Q: A helix leucine, with other nonpolar residues and lysines nearby, sits in the middle of this site on a response regulator receiver domain-containing protein from Mesonia.

The target sequence is: MKICIIDDDKIYQLLMRKLISKIDANITVKVFCNGEDAFNFYKENTCTSEIILLDINMPKMNGWKFLDNIEEKKFKNSKIYLTTSSIAYSDKEKAKKYSIIEDYLVKPLTKEKIRELIKPYII

The starting binder, a nanobody, is: QLQLVESGGGLVQAGGSLRLSCTASGSSDLMGWFRQGPGKEREFVAVIFVRDGYTYYVDSVKGRFTISRDNAKNTLYLQMNSLKSEDTAVYYCAAEGPSSTDLFAYWGKGTRVTVSS

Backbone model:
Amino acid sequence: MKICIIDDDKIYQLLMRKLISKIDANITVKVFCNGEDAFNFYKENTCTSEIILLDINMPKMNGWKFLDNIEEKKFKNSKIYLTTSSIAYSDKEKAKKYSIIEDYLVKPLTKEKIRELIKPYII
Amino acid sequence: QLQLVESGGGLVQAGGSLRLSCTASGSSDLMGWFRQGPGKEREFVAVIFVRDGYTYYVDSVKGRFTISRDNAKNTLYLQMNSLKSEDTAVYYCAAEGPSSTDLFAYWGKGTRVTVSS
């Protein structure tokens, strides 16, 4: 299976790659360091990642703007989770307005949370 | 087997500072601090990538806490400034293990920090 991380925090990405590798070394991780690069890639490509971890606060194109501009049909086989450094009530309410968002999560994700997310795809 | 021993906890007034130390019996690629407040689950505080010196913090401590390491002494530090009552917790030192399915395989017994208002 494949997890995509769209997050401008390169240290967080490194931490998440180590954590995912410890849970299951066969999981492929794809990374984008901002929403604009991810958006431009997915304009031309269908998403093959089963899980997308999308940061809200990014330069150039934040998580909300990314969601507003993507073609949802390219993500039909993907579960998109919004991630944030801290839970804000207004962001949690806003996330409910996006049917494509599976859940809203606080960073860094725990081992237990990641295991929960991947459980349907790992036997 | 890596052993971790924390020290430096205590009682401190809000707005004060405290430095925690964690002495390690050997090396690890990733070390960090976690904390467990009263009636709460253990939560992430900070990590350091030992080789690169890269650090990552939970948002609630950014700008107040600094994680650092003395490579010569195998000692990890957490400098805690501008302490708040919500920082009251048992603080645990943790280190990555080579073959565990857990990212942090080694844990200290913890050191208590109490922040009084």

How do they meet?

A: The structures and binding outcomes here all come from computation, not measurement. With each chain numbered sequentially, not by an antibody scheme, that leucine is target L15, and binder V47, F49 and Y56 rest against it. Farther along the helix, target K18 and K22 form salt bridges with binder E96. Each step compares a variant with the working design, the best so far.

Q: Tell me what F to Y at position 104 does to affinity for the target.

A: It raises predicted affinity, and Y104 joins the working design. The phenylalanine has no steady target contact, while the tyrosine just grazes target L15, and binder V47 stops packing there. These contacts don't explain the gain.

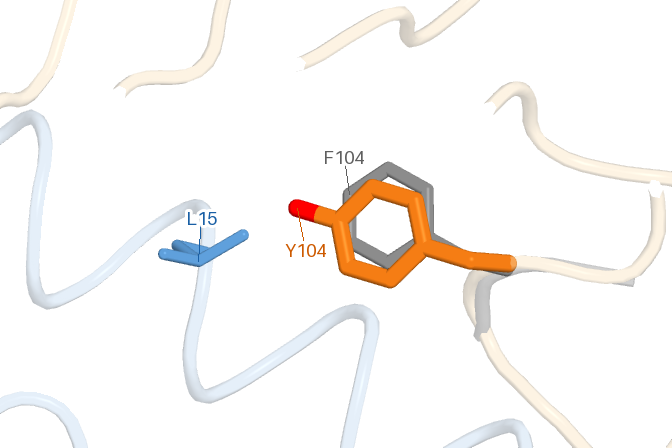
F to Y at position 104 near target L15, with the old side chain gray, the new one orange and target residues blue. The close-ups each come from a single predicted structure, whose polar contacts are dashed; the text counts only contacts that most of the models share.

Q: Does Y to G at position 54 improve or worsen binding?

A: It improves predicted binding, so G54 is kept. The tyrosine packs against target I11, which glycine hardly reaches, but binder S100 gains a backbone hydrogen bond to target K22. Glycine's flexibility may let the binder settle differently.

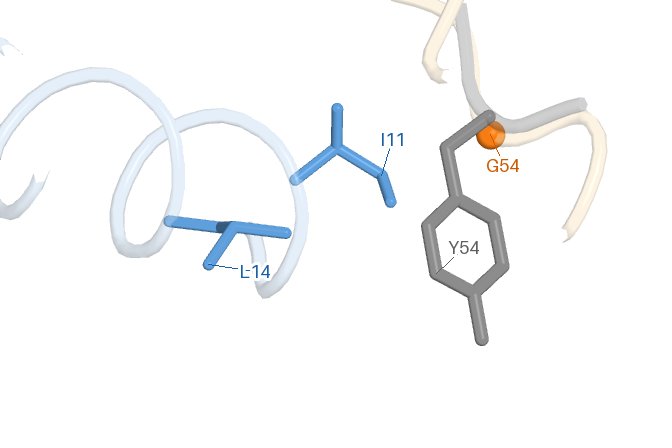
Y to G at position 54, with target I11 and L14.

Q: Should I expect Y to R at position 104 to leave binding intact, or change it?

A: Expect a change, much for the worse. The tyrosine only brushes target L15, yet the arginine variant has no reliable bound pose. A positive charge may be unwelcome beside a nonpolar patch bordered by lysines. Y104 stays.

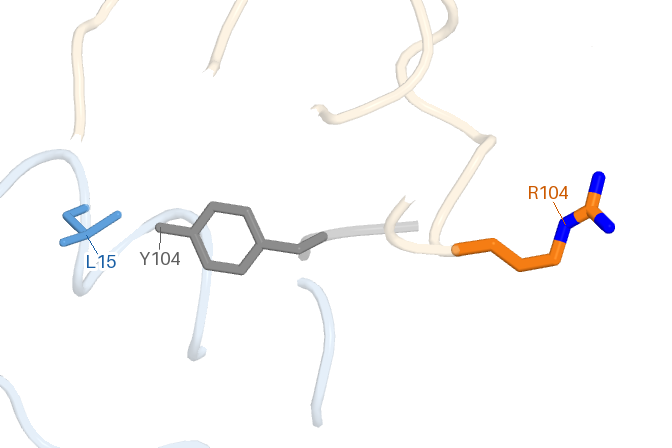
Y to R at position 104, laid onto the earlier design's pose, with target L15.

Q: What does Y to R at position 56 do to binding?

A: It greatly weakens predicted binding. The tyrosine lies against target D9, Y12 and P108, and with arginine the binder can't be placed confidently. Arginine could in principle pair with D9, but the ring's packing seems to matter more.

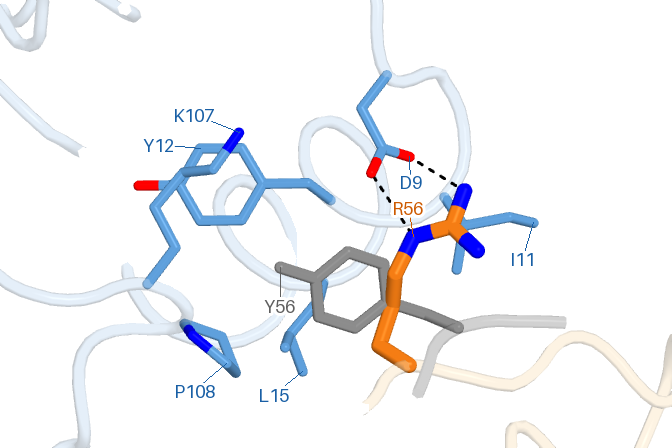
Y to R at position 56, with target D9, Y12 and P108.

Q: If we change L to E at position 103, do we lose affinity?

A: Yes, predicted affinity falls steeply. The leucine packs against target K18 and L19, while glutamate leaves the pose uncertain. A lysine has a hydrocarbon stem below its charged tip, so this spot is probably more nonpolar than the sequence suggests.

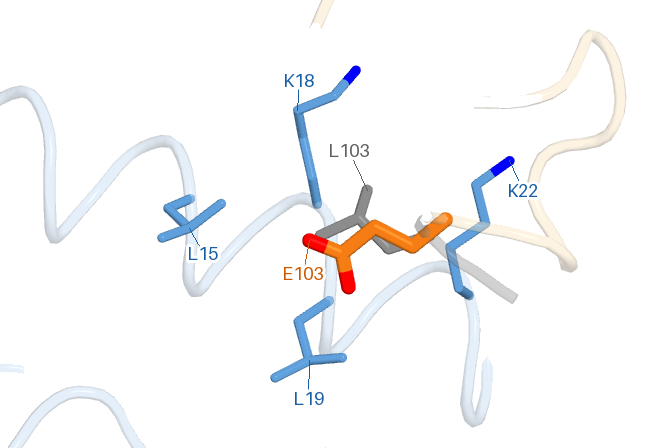
L to E at position 103, laid onto the earlier design's pose, with target K18, L19 and K22.

Q: Does D to Y at position 102 hurt binding?

A: Yes, predicted binding suffers badly. The aspartate forms a salt bridge with target K111, which neutral tyrosine cannot do, and no dependable pose emerges. Lost charge, added bulk or both may be responsible.

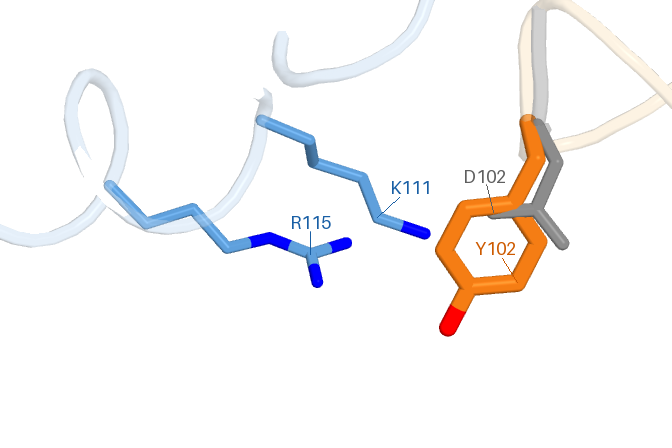
D to Y at position 102, laid onto the earlier design's pose, with target K111 and R115.

Q: Tell me what F to M at position 49 does to affinity.

A: It leaves predicted affinity about the same, so F49 stays. The ring spans target I11, L14, L15 and K18, whereas methionine keeps I11 and L14. Binder S100 loses its hydrogen bond to target K22, but binder L30, V47 and Y56 close in on L15, which may compensate.

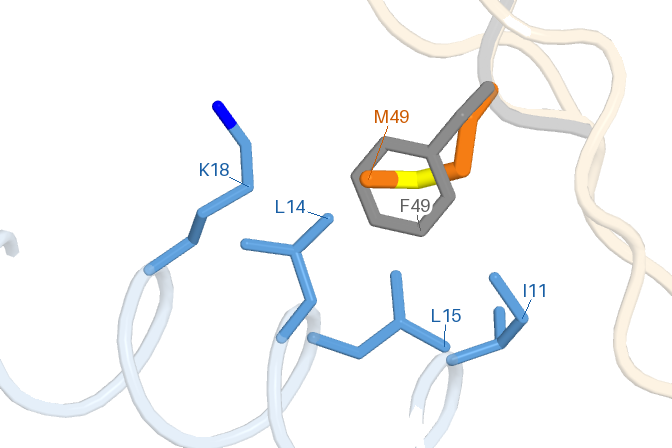
F to M at position 49, with target I11, L14, L15 and K18.

Q: Can you tell me whether G to D at position 97 improves or worsens binding?

A: It improves modelled binding, and D97 enters the working design. Both residues make a backbone hydrogen bond to target K22, so no new contact accounts for it. Longer-range attraction to the target's lysines is one possibility.

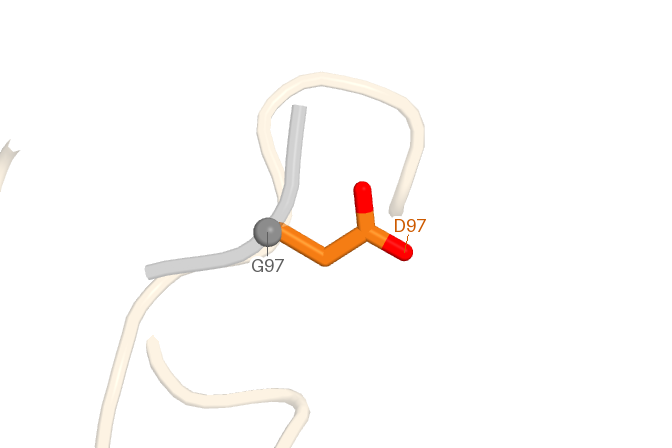
G to D at position 97, with no target residue close enough to draw.

Q: Should I expect L to I at position 30 to change binding?

A: Expect it to stay about the same, so L30 remains. Leucine skims target L15 and K18, while isoleucine packs against K18, and binder P98 gains a backbone hydrogen bond to target K22. However, K18 loses its packing with binder F49 and L103 and its salt bridge with binder E96, so the changes may cancel.

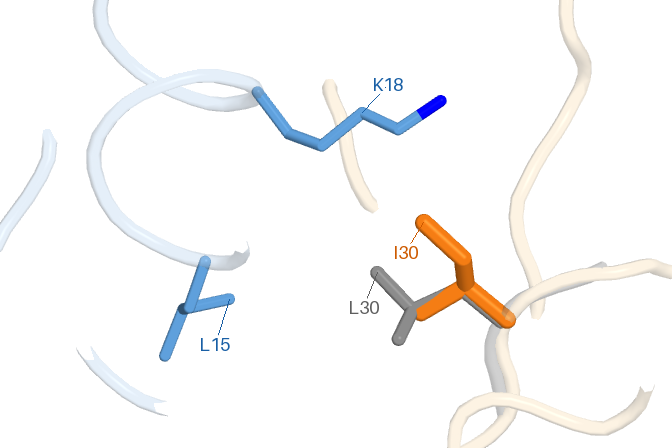
L to I at position 30, with target L15 and K18.

Q: What does S to W at position 100 do to binding?

A: It sharply weakens predicted binding. The serine has a backbone hydrogen bond to target K22, and the tryptophan variant finds no convincing pose. So large a ring may disturb the loop shape that permits that bond.

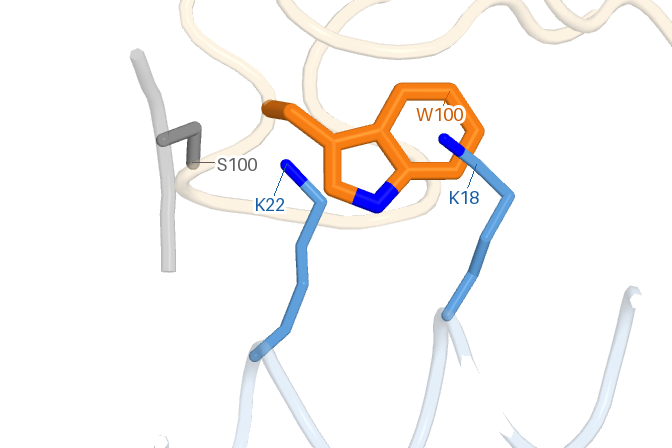
S to W at position 100, laid onto the earlier design's pose, with target K18 and K22.

Q: If we change F to W at position 49, do we lose affinity?

A: Yes, computed affinity drops a long way. Phenylalanine fits against target I11, L14, L15 and K18, but with tryptophan the binder's placement is doubtful. Since methionine is tolerated, the likely problem is the larger, rigid ring.

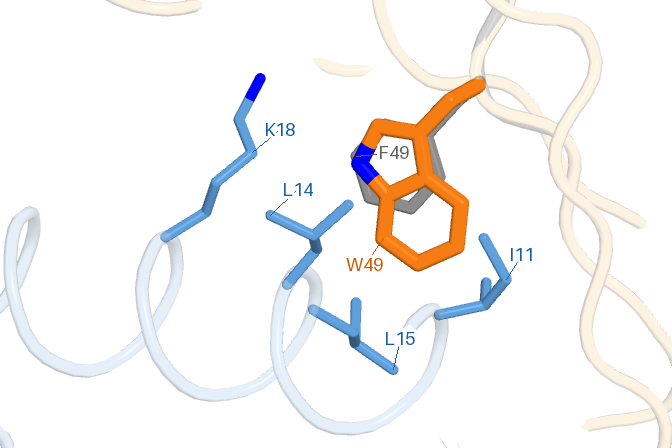
F to W at position 49, with target I11, L14, L15 and K18.

Q: Does Y to M at position 56 hurt binding?

A: Yes, it hurts predicted binding severely. Methionine keeps target Y12 and P108 and trades D9 for I11, while binder L30 and L103 gain packing against target L15. That extra packing apparently cannot replace tyrosine's flat ring and hydroxyl.

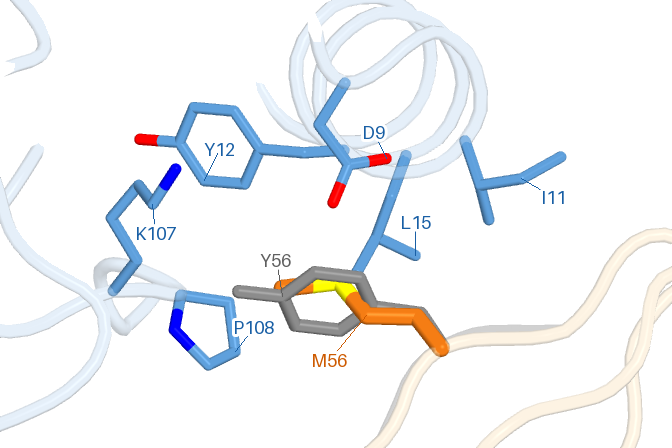
Y to M at position 56, with target D9, I11, Y12 and P108.

Q: Tell me what T to V at position 55 does to affinity.

A: It leaves predicted affinity essentially unchanged, and T55 stays. These similarly shaped residues both just graze target I11, which suggests that the threonine hydroxyl contributes little.

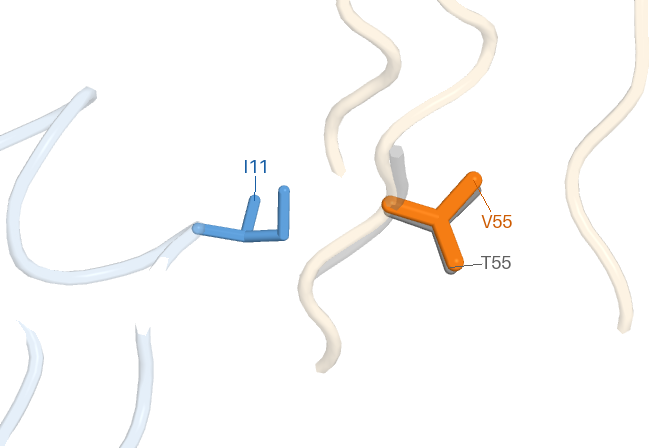
T to V at position 55, with target I11.

Q: Does T to W at position 55 improve or worsen binding?

A: It worsens modelled binding. Tryptophan, like threonine, scarcely meets target I11. Binder L30 gains packing against target K18, and binder P98 a backbone hydrogen bond to target K22, so the contacts don't explain the loss.

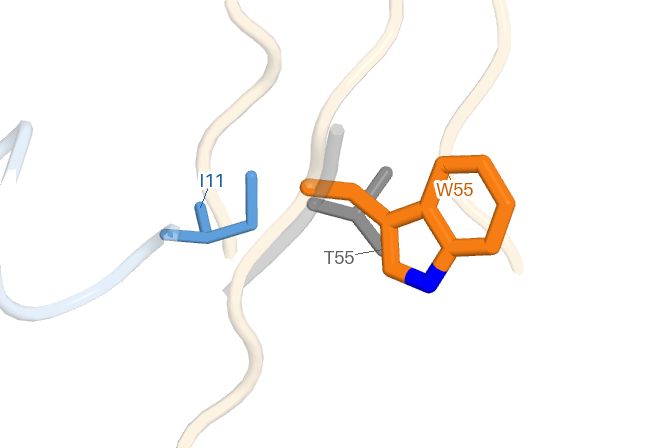
T to W at position 55, with target I11.

Q: Should I expect P to Y at position 98 to leave binding intact?

A: No, expect a change for the worse. Either residue only brushes target K22, and binder L30 gains packing against target K18. The contacts offer no clear cause, though proline's rigidity may help hold the loop in shape.

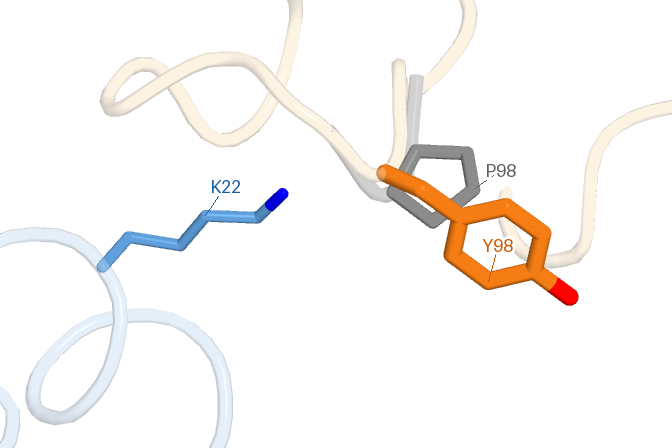
P to Y at position 98, with target K22.

Q: What does Y to Q at position 56 do to binding?

A: It makes predicted binding far weaker. Tyrosine's fit against target D9, Y12 and P108 gives way to an uncertain pose. Glutamine can form hydrogen bonds, but like arginine and methionine it lacks the aromatic face this spot seems to need.

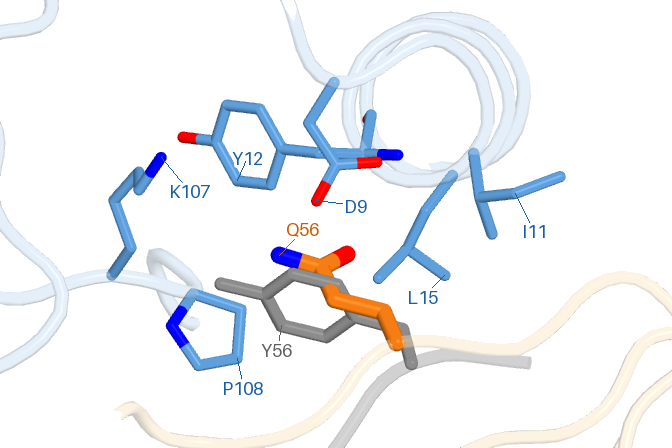
Y to Q at position 56, with target D9, Y12 and P108.

Q: If we change V to Y at position 47, do we lose affinity?

A: Yes, predicted affinity falls heavily. Valine touches target L15 only lightly, yet tyrosine yields no trustworthy pose. A light contact need not mean spare room, and the ring may crowd the interface.

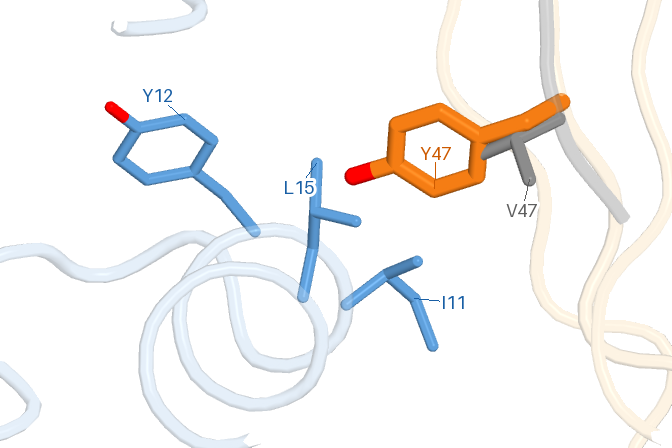
V to Y at position 47, with target I11, Y12 and L15.

Q: Does Y to P at position 56 hurt binding?

A: Yes, computed binding is much worse, with no reliable pose. Proline removes the aromatic ring that meets target D9, Y12 and P108, and it may also distort the binder's backbone.

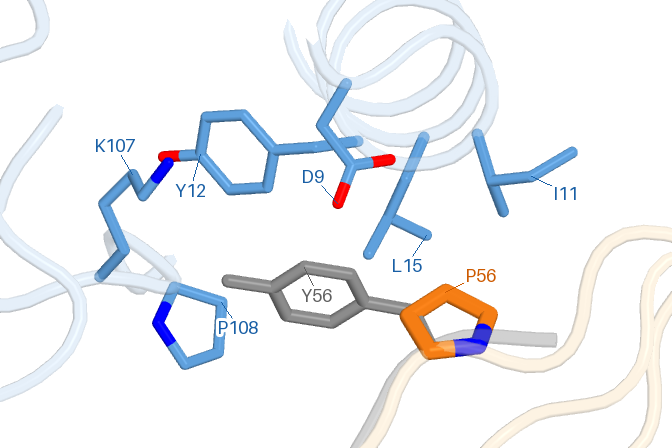
Y to P at position 56, laid onto the earlier design's pose, with target D9, Y12 and P108.

Q: Tell me what L to D at position 103 does to affinity.

A: It lowers predicted affinity greatly. In the working design, the leucine now lies against target K18, L19 and K22, and the aspartate variant can't be placed with confidence. As with glutamate, nearby positive charge doesn't seem to repay the loss of nonpolar packing.

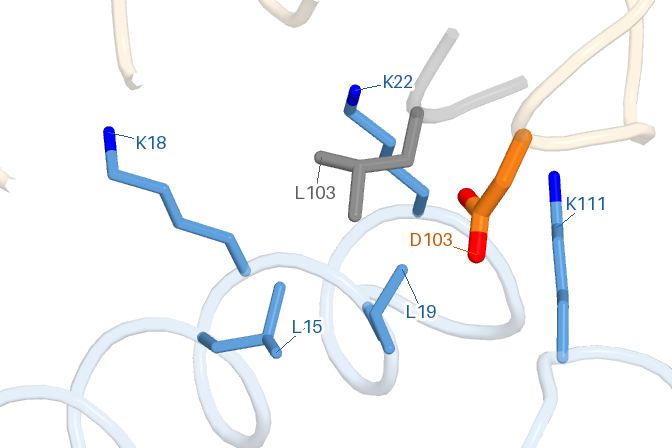
L to D at position 103, with target K18, L19 and K22.

Q: Which design ranks best overall?

A: The one with three substitutions: F to Y at position 104, Y to G at position 54 and G to D at position 97. It is predicted to bind far better than the start.

Its sequence is: QLQLVESGGGLVQAGGSLRLSCTASGSSDLMGWFRQGPGKEREFVAVIFVRDGGTYYVDSVKGRFTISRDNAKNTLYLQMNSLKSEDTAVYYCAAEDPSSTDLYAYWGKGTRVTVSS

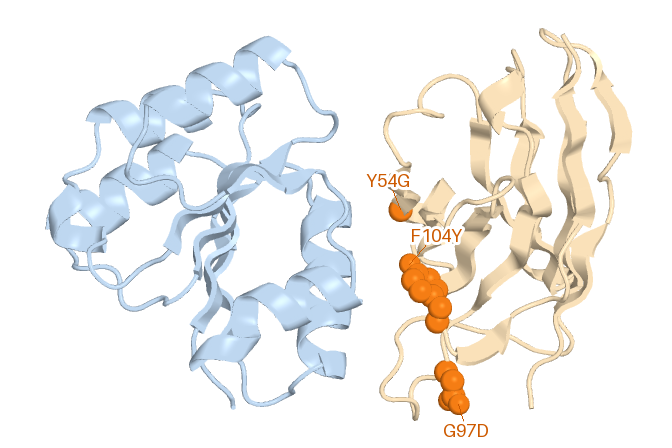
The final complex, with the target pale blue, the binder pale orange and side chains that differ from the start as orange spheres.

Q: What does this target want from a binder?

A: The predictions favor a closely fitted nonpolar center with acidic residues around it. Binder position 56 wants tyrosine against target D9, Y12 and P108. Position 49 wants phenylalanine, or methionine, on the helix face around target I11 and L14. Position 103 wants a nonpolar residue such as leucine against target K18, L19 and K22.

Around these, binder E96 pairs with target K18 and K22, binder D102 pairs with target K111, and binder D97 and S100 make backbone hydrogen bonds to K22. Binder F44 meets target P108, and binder D59 meets target S85 and S86, though these two, like E96, are never varied. The predictions also favor G54 and Y104 in the binder, despite their scant contact.

They disfavor replacing binder Y56, putting an acid at 103 or arginine at 104, and placing larger aromatic side chains at 47, 49, 55, 98, 100 or 102.